Target, a cupin domain-containing protein from bacteria: MESFVVKRNACSHHEIFPGVHIYTAAGEAMMLSLVEFDPGAVVESHSHPHEQVGLLLEGELTFTIGDHQETVQPGDMWRIPGGVVHSAVAGDQPVKALDVFHPIREDYL

Starting binder, a nanobody: QVQLQESGGGLVQAGGSLRLSCAAAGRTSSLSGMGWFRQAPGKEREFVGTMFFKSLSIYYADSVKGRFIISRDNAKNTVYLQMNSLKPEDTAVYYCAANRKFSNLEEKFDYWGQGTQVTVSS

Predicted starting complex, target first:
Amino acid sequence: MESFVVKRNACSHHEIFPGVHIYTAAGEAMMLSLVEFDPGAVVESHSHPHEQVGLLLEGELTFTIGDHQETVQPGDMWRIPGGVVHSAVAGDQPVKALDVFHPIREDYL
Amino acid sequence: QVQLQESGGGLVQAGGSLRLSCAAAGRTSSLSGMGWFRQAPGKEREFVGTMFFKSLSIYYADSVKGRFIISRDNAKNTVYLQMNSLKPEDTAVYYCAANRKFSNLEEKFDYWGQGTQVTVSS
């Protein structure tokens, strides 16, 4: 294991959709993903086996999880079981969110 | 280094189904994901959906979710696009594409097939 602290510039980075950026760091079993959305940016519908929990840090984000849709505010949290289809749309301001995955999403490394 | 070959395109009536295949050859172990884009006449090419192999994540454009299904054979050399409940708006050239790093951005896809025409008649 390299360093205990992963600085922002040492995180893995992916632009996963236009205007949607993730910055990730992982331990053995868990992964943090800091997600930054440009205003109006969209994460299209998708699913993965990993459990995903998270919280909104900044802006407004509208989730669709299964057939449930809800706009979340800073401080609100979510829990998405593995296999559940979900999508997200940023409001008209930049969004920052933090996701935690278990197990690690290897494609995010 | 990787060659992609689409097949399965054709003419189909609205409401019908069609299954596209994309066979990958060459250094396929380097691929992160494979997916589909489409281009209708006079329009820009657009994202349809992708499958990422290590995470088993599957993404769909809103316009096709619930109607299109991406799957992969057990040998992991072929990805399929099952297109159900087809509409005239789905008429396009469909391209298979693959990338080596996780992204759904068109410009991040390193390998492209030649395209296969799908025409949905009303």

Cupins are a large protein family built around a small beta-barrel. The site here joins three pieces of the target: the strand His13 to Phe17 with Pro18 after it, the loop from Glu44 to His50, and the stretch near the chain's end, Arg105 to Tyr108. It offers greasy patches at Ile16 and Phe17, exposed backbone, and a charged corner where Arg105 sits beside Glu106 and Asp107.

The nanobody meets it mainly through CDR2 and CDR3, with help from framework residues such as Phe47 and Tyr60. Residues are numbered straight along each chain.

Every structure and binding effect described here is computed, not measured in a lab. Each design is compared with the running best, which starts as the sequence above.

## Design 1: positions 55 and 105

Q: What's the verdict on threonine in place of Ser55 plus glutamine in place of Leu105? In the binder's CDR2, Ser55 hydrogen-bonds target Asp107 through both backbone and side chain. In CDR3, Leu105 packs against Glu15, Phe17 and Pro18.

A: Unfavourable, with much weaker predicted binding. The running best stays. Neither new residue gets a position the model trusts, so the contacts don't say which mutation hurts, or why.

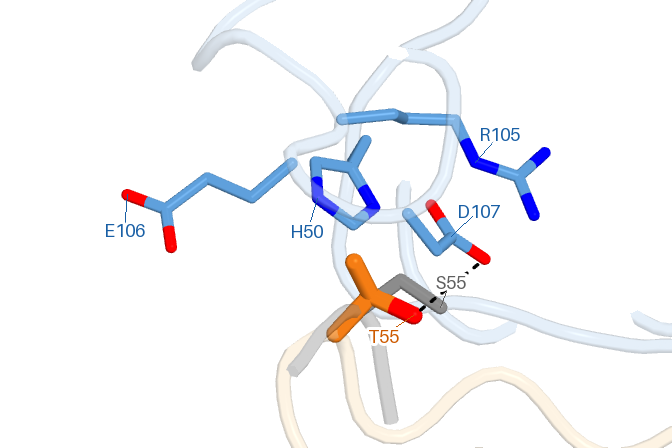
Threonine in place of Ser55, near target His50, Arg105, Glu106 and Asp107; old side chain gray, new one orange, target blue. Here and below, any dashes link polar atoms that lie close in one sampled model; the text counts only contacts that most of the models share.

## Design 2: position 104

Q: I'm planning to introduce leucine in place of Asn104. What happens to binding? This CDR3 residue bonds to the backbone of target Ile16 through its own backbone and its side chain, and it packs on Phe17.

A: Predicted binding decreases sharply, so Asn104 stays. Leu104's placement is too uncertain to read contacts from. A likely reason is polarity: leucine's side chain can't hydrogen-bond to Ile16's backbone.

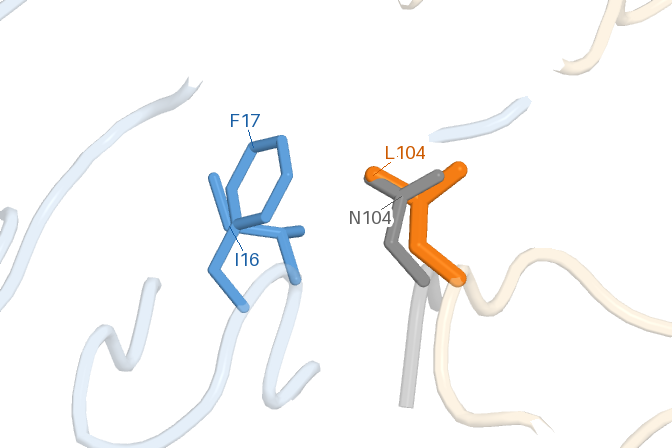
Leucine in place of Asn104, with target Ile16 and Phe17.

## Design 3: position 102

Q: Is glutamine in place of Phe102 a gain-of-affinity substitution? Phe102, in CDR3, packs on target Ile16, Asp107 and Tyr108, while its backbone hydrogen-bonds His14.

A: No, it's predicted to reduce affinity by a wide margin. The running best is unchanged. The model offers no dependable view of Gln102, but the swap trades a greasy aromatic ring for a polar chain, which probably costs packing.

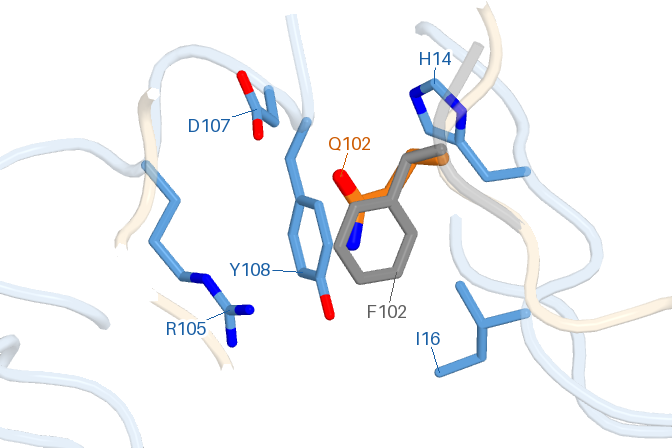
Glutamine in place of Phe102, with target His14, Ile16, Arg105, Asp107 and Tyr108.

## Design 4: positions 58 and 104

Q: What's the binding outcome of valine in place of Ile58 together with proline in place of Asn104? Ile58, in CDR2, pairs backbone to backbone with target Ser47. Asn104 holds Ile16 and packs on Phe17.

A: A large predicted reduction, and neither mutation is kept. Both new residues are poorly placed in the model. Proline lacks asparagine's polar side chain, which may matter at Ile16, but valine's share can't be separated.

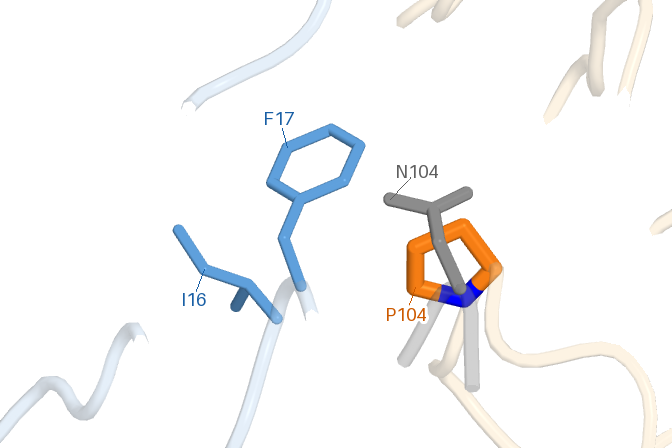
Proline in place of Asn104, with target Ile16 and Phe17.

## Design 5: position 58

Q: Answer with up, down, or flat: how does the variant with aspartate in place of Ile58 affect binding? The old residue's listed contact is the backbone pairing with target Ser47.

A: Down, and steeply, by prediction. Ile58 remains. No reliable contacts emerge for Asp58. The old contact runs through backbone, so it doesn't explain why the side chain matters; a charge replacing a greasy group is one possible cause.

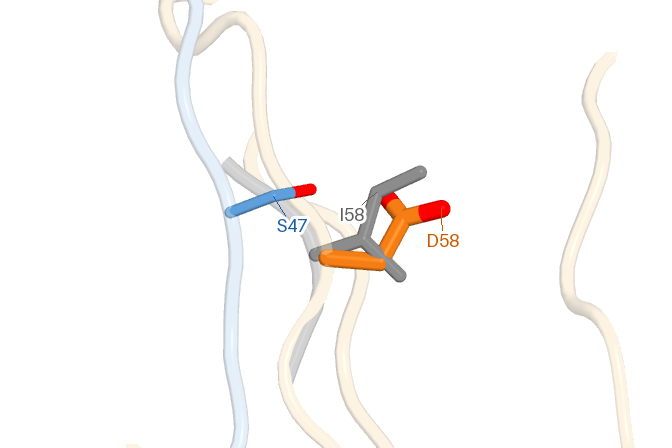
Aspartate in place of Ile58, laid onto the earlier design's pose, with target Ser47.

## Design 6: position 105

Q: What's the verdict on asparagine in place of Leu105? The leucine packs on target Glu15, Phe17 and Pro18.

A: Favourable: predicted binding improves, and Asn105 joins the running best. It packs on the same three residues, and its side chain adds hydrogen bonds to Glu15 and to Phe17's backbone. Elsewhere, Lys54's backbone gains a bond to Asp107. Asparagine is more compact than leucine, and that may suit this spot.

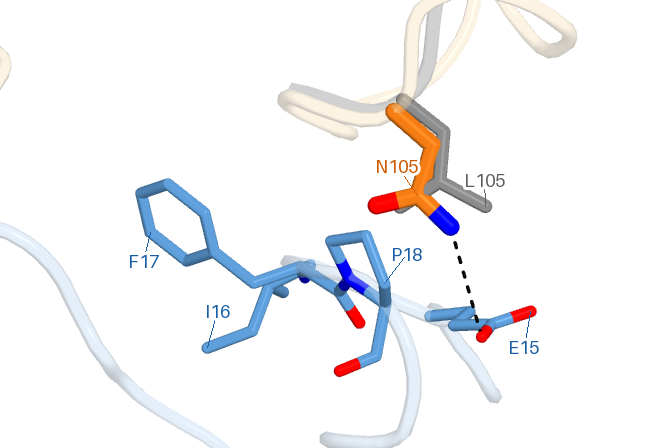
Asparagine in place of Leu105, with target Glu15, Ile16, Phe17 and Pro18.

## Design 7: position 102

Q: I'm planning to introduce leucine in place of Phe102. What happens to binding? The phenylalanine packs on target His14, Ile16, Asp107 and Tyr108, and its backbone bonds to His14.

A: Binding decreases, by a large predicted step, so Phe102 stays. Leu102 still packs on all four residues, but the backbone bond to His14 goes. So do Lys54's contacts with Glu106 and Asp107, and Ser55's backbone bond to Asp107. Leucine is greasy but not aromatic, so the ring itself probably matters.

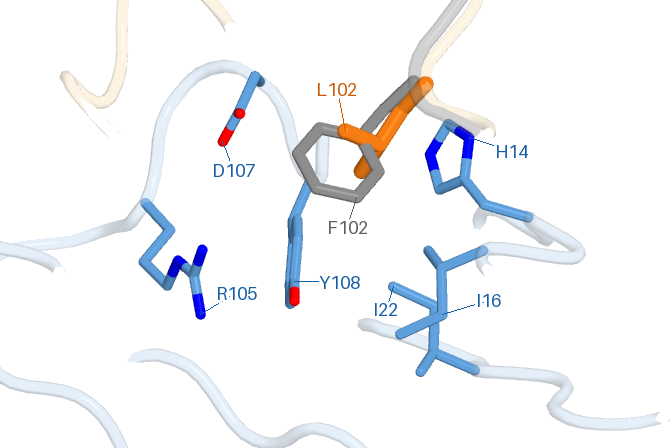
Leucine in place of Phe102, with target His14, Ile16, Ile22, Arg105, Asp107 and Tyr108.

## Design 8: positions 55 and 56

Q: Is the pair of aspartate in place of Ser55 and isoleucine in place of Leu56 a gain-of-affinity substitution? Ser55 hydrogen-bonds target Asp107. Leu56 packs on Pro49.

A: Yes, predicted affinity improves, and both mutations are carried forward. Asp55 forms a salt bridge with Arg105 and hydrogen-bonds the backbone of Glu106 and Asp107, despite sitting near Asp107's like charge. Ile56 makes only light contact with Ser47, His48 and Pro49, and Ser57 gives up its bond to Arg105. Opposite charges meeting at Arg105 are the likeliest reason, though the two mutations aren't tested apart.

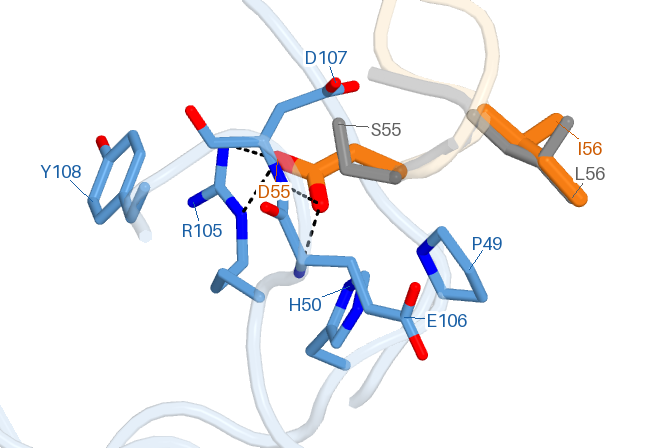
Aspartate in place of Ser55 and isoleucine in place of Leu56, with target Pro49, His50, Arg105, Glu106, Asp107 and Tyr108.

## Design 9: position 59

Q: What's the binding outcome of threonine in place of Tyr59? This CDR2 tyrosine packs on target Phe17 and His46, and its side chain hydrogen-bonds Arg105.

A: A reduction, and a large one by prediction. Tyr59 is retained. Thr59 has no trustworthy placement. Threonine is much smaller and has no ring, so it probably can't cover the same surface.

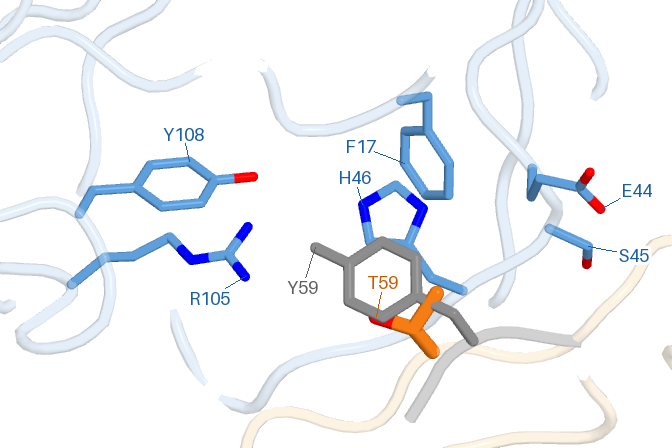
Threonine in place of Tyr59, with target Phe17, Glu44, Ser45, His46, Arg105 and Tyr108.

## Design 10: positions 55 and 58

Q: Answer with up, down, or flat: how does the variant with asparagine in place of both Asp55 and Ile58 affect binding? Asp55 holds target Arg105 by a salt bridge and bonds to Glu106 and Asp107. Ile58 pairs with Ser47's backbone.

A: Down, far below the running best in the prediction, so both old residues stay. The model can't settle either asparagine. Neutral Asn55 can't form a salt bridge with Arg105, which may contribute, but the loss can't be divided between the two.

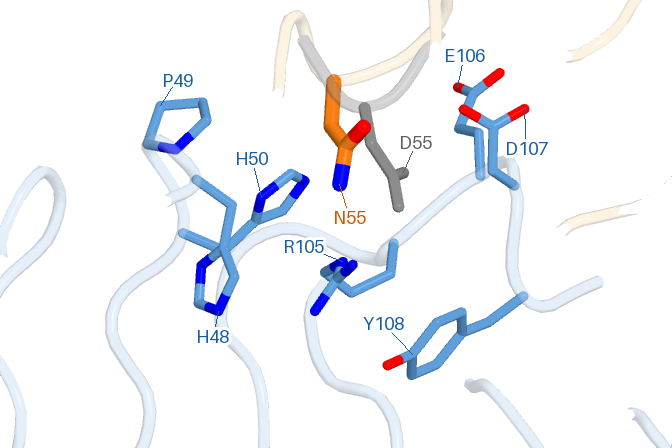
Asparagine in place of Asp55, laid onto the earlier design's pose, with target His48, Pro49, His50, Arg105, Glu106, Asp107 and Tyr108.

## Design 11: position 59

Q: What's the verdict on phenylalanine in place of Tyr59? The tyrosine packs on target Phe17 and His46 and bonds to Arg105.

A: Unfavourable, with much weaker predicted binding, and Tyr59 stays. Phe59 keeps the packing but lacks the hydroxyl, so its bond to Arg105 is gone. Ser57 picks up a bond to Arg105, yet Lys101 loses its contacts with His13 and His14, and Phe102 its backbone bond to His14. The missing hydroxyl is the likely root.

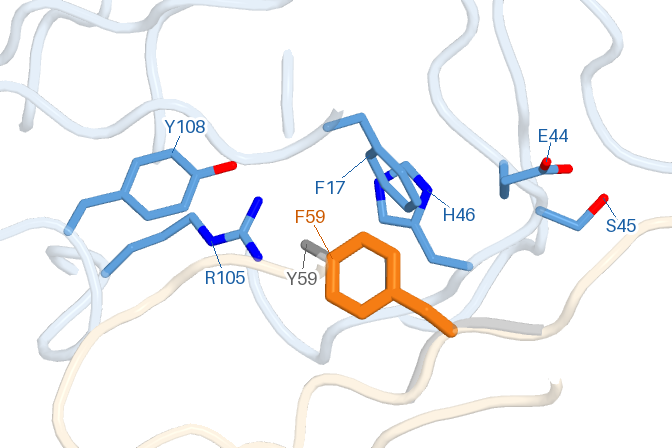
Phenylalanine in place of Tyr59, with target Phe17, Glu44, Ser45, His46, Arg105 and Tyr108.

## Design 12: positions 57 and 105

Q: I'm planning to introduce glycine in place of Ser57 and valine in place of Asn105. What happens to binding? Ser57, in CDR2, packs on target His48. Asn105 packs on Glu15, Phe17 and Pro18, with hydrogen bonds to Glu15 and Phe17's backbone.

A: Binding decreases greatly in the prediction, and neither mutation is adopted. Neither new residue holds a steady contact, and Lys54 and Lys101 lose contacts too. Glycine has no side chain to pack on His48, but this pair alone can't assign the blame.

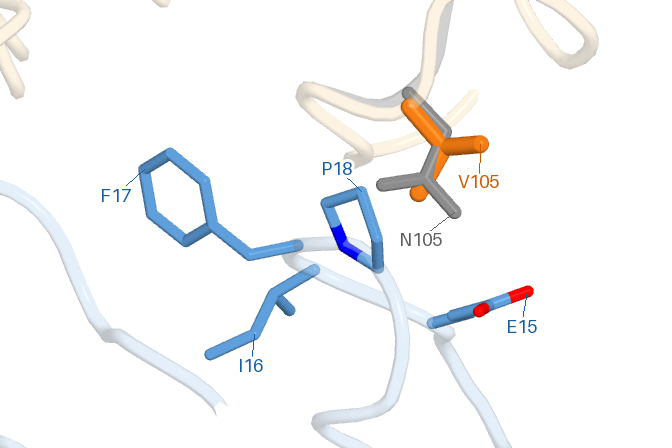
Valine in place of Asn105, with target Glu15, Ile16, Phe17 and Pro18.

## Design 13: position 57

Q: Is glutamate in place of Ser57 a gain-of-affinity substitution? The serine packs on target His48, not far from Arg105.

A: No, it's predicted to reduce affinity, plainly though less drastically than the other losses so far. Ser57 stays. Glu57 still packs on His48 and gains a salt bridge with Arg105, but Ile58 loses its pairing with Ser47 and Asn105 its contacts with Phe17. Asp55 already pairs with Arg105, so a second acid may mostly add negative charge near Asp107.

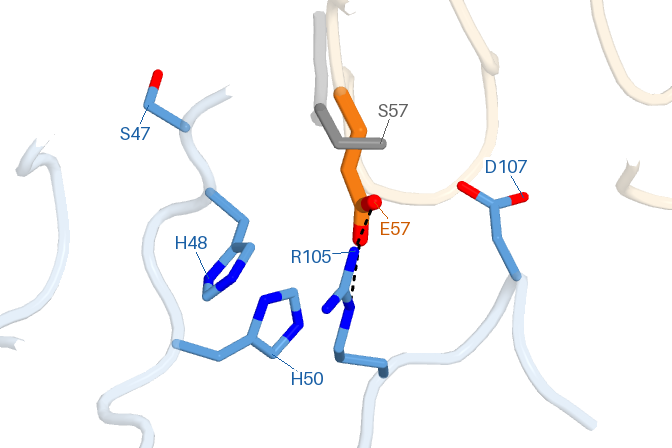
Glutamate in place of Ser57, with target Ser47, His48, His50, Arg105 and Asp107.

## Design 14: positions 58 and 59

Q: What's the binding outcome of leucine in place of Ile58 with histidine in place of Tyr59? Ile58 pairs with target Ser47's backbone; Tyr59 packs on Phe17 and His46 and bonds to Arg105.

A: A steep predicted reduction, leaving the running best as it was. Neither residue's new position is dependable. Histidine's ring is smaller than tyrosine's and has no hydroxyl, which may weaken this spot, but leucine's effect stays unknown.

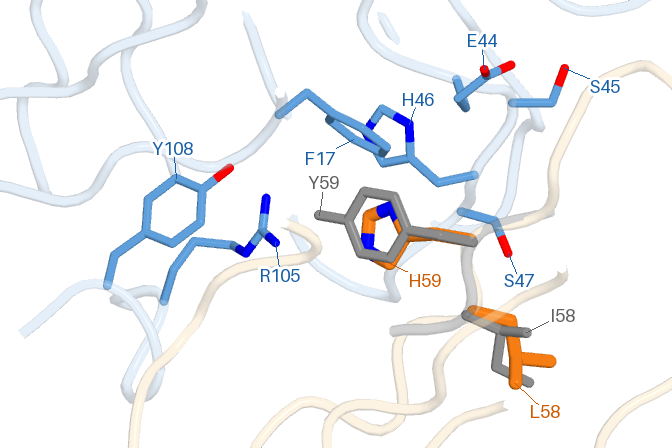
Histidine in place of Tyr59 and leucine in place of Ile58, laid onto the earlier design's pose, with target Phe17, Glu44, Ser45, His46, Ser47, Arg105 and Tyr108.

## Design 15: positions 32 and 52

Q: Answer with up, down, or flat: how does the variant with aspartate in place of Ser32 and tyrosine in place of Phe52 affect binding? Ser32, in CDR1, hydrogen-bonds target Asp107. Phe52, in CDR2, only grazes it.

A: Down, by a wide predicted margin; both old residues stay. The new contacts can't be read with confidence. Asp32 would bring negative charge towards Asp107, a plausible source of trouble, but Tyr52 may share in it.

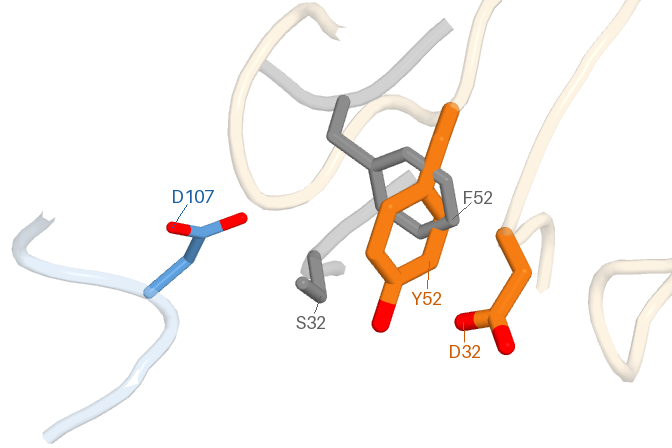
Tyrosine in place of Phe52 and aspartate in place of Ser32, with target Asp107.

## Design 16: positions 53 and 105

Q: What's the verdict on histidine in place of Phe53 plus tryptophan in place of Asn105? Phe53, in CDR2, lightly brushes target Asp107. Asn105 packs on Glu15, Phe17 and Pro18 and bonds to Glu15 and Phe17's backbone.

A: Unfavourable, with far weaker predicted binding, so neither is kept. Both placements are uncertain. Tryptophan is much bulkier than asparagine and may not fit, though His53 could also be at fault.

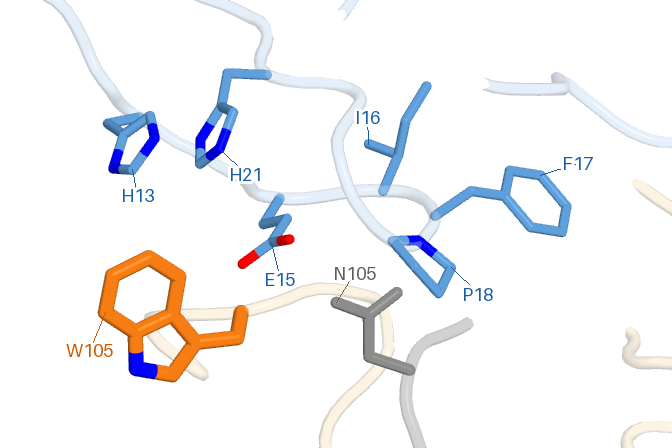
Tryptophan in place of Asn105, laid onto the earlier design's pose, with target His13, Glu15, Ile16, Phe17, Pro18 and His21.

## Design 17: position 105

Q: I'm planning to introduce valine in place of Asn105, with nothing else changed. What happens to binding? Asn105 packs on target Glu15, Phe17 and Pro18 and hydrogen-bonds Glu15 and Phe17's backbone.

A: Predicted binding increases, and Val105 enters the running best. It gives up the hydrogen bonds but keeps all three packing contacts. A compact, greasy side chain probably suits Phe17 and Pro18. Since design 12 differs only by Gly57, that glycine looks responsible for its loss.

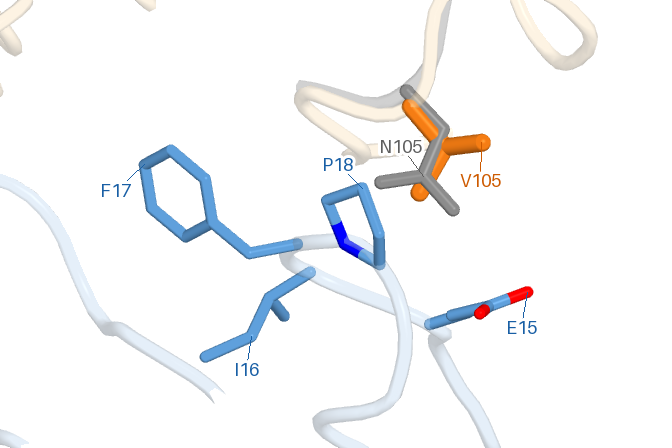
Valine in place of Asn105, with target Glu15, Ile16, Phe17 and Pro18.

## The best design

Design 17 is the overall best, predicted to bind far better than the start. It carries aspartate in place of Ser55, isoleucine in place of Leu56 and valine in place of Leu105.

Final binder: QVQLQESGGGLVQAGGSLRLSCAAAGRTSSLSGMGWFRQAPGKEREFVGTMFFKDISIYYADSVKGRFIISRDNAKNTVYLQMNSLKPEDTAVYYCAANRKFSNVEEKFDYWGQGTQVTVSS

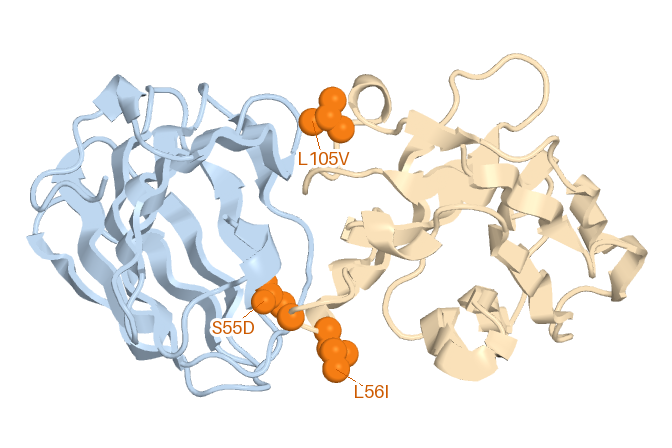
The whole final complex, target pale blue and binder pale orange, with the side chains that differ from the start as orange spheres.

## What this target wants from a binder

The predictions favor aromatic side chains at two binder positions. Phe102 covers Ile16 and Tyr108, and neither glutamine nor leucine replaces it. Tyr59 needs its ring for Phe17 and His46 and, it seems, its hydroxyl for Arg105, since phenylalanine alone falls well short.

Asn104 should stay polar to hold Ile16's backbone; leucine alone fails there. Position 105 favors a compact side chain against Glu15, Phe17 and Pro18: asparagine beats leucine, and valine beats asparagine. Glutamine and tryptophan fail there only in pairs, so their own effects are unproven.

At the charged corner, an acid at 55 looks well matched to Arg105, although its gain arrives together with Ile56. More acid isn't better: glutamate at 57 weakens predicted binding, and aspartate at 32 is suspect. Keep serine at 57, where glycine also seems costly. Keep isoleucine at 58, where aspartate alone fails and valine, asparagine and leucine are tried only alongside other mutations.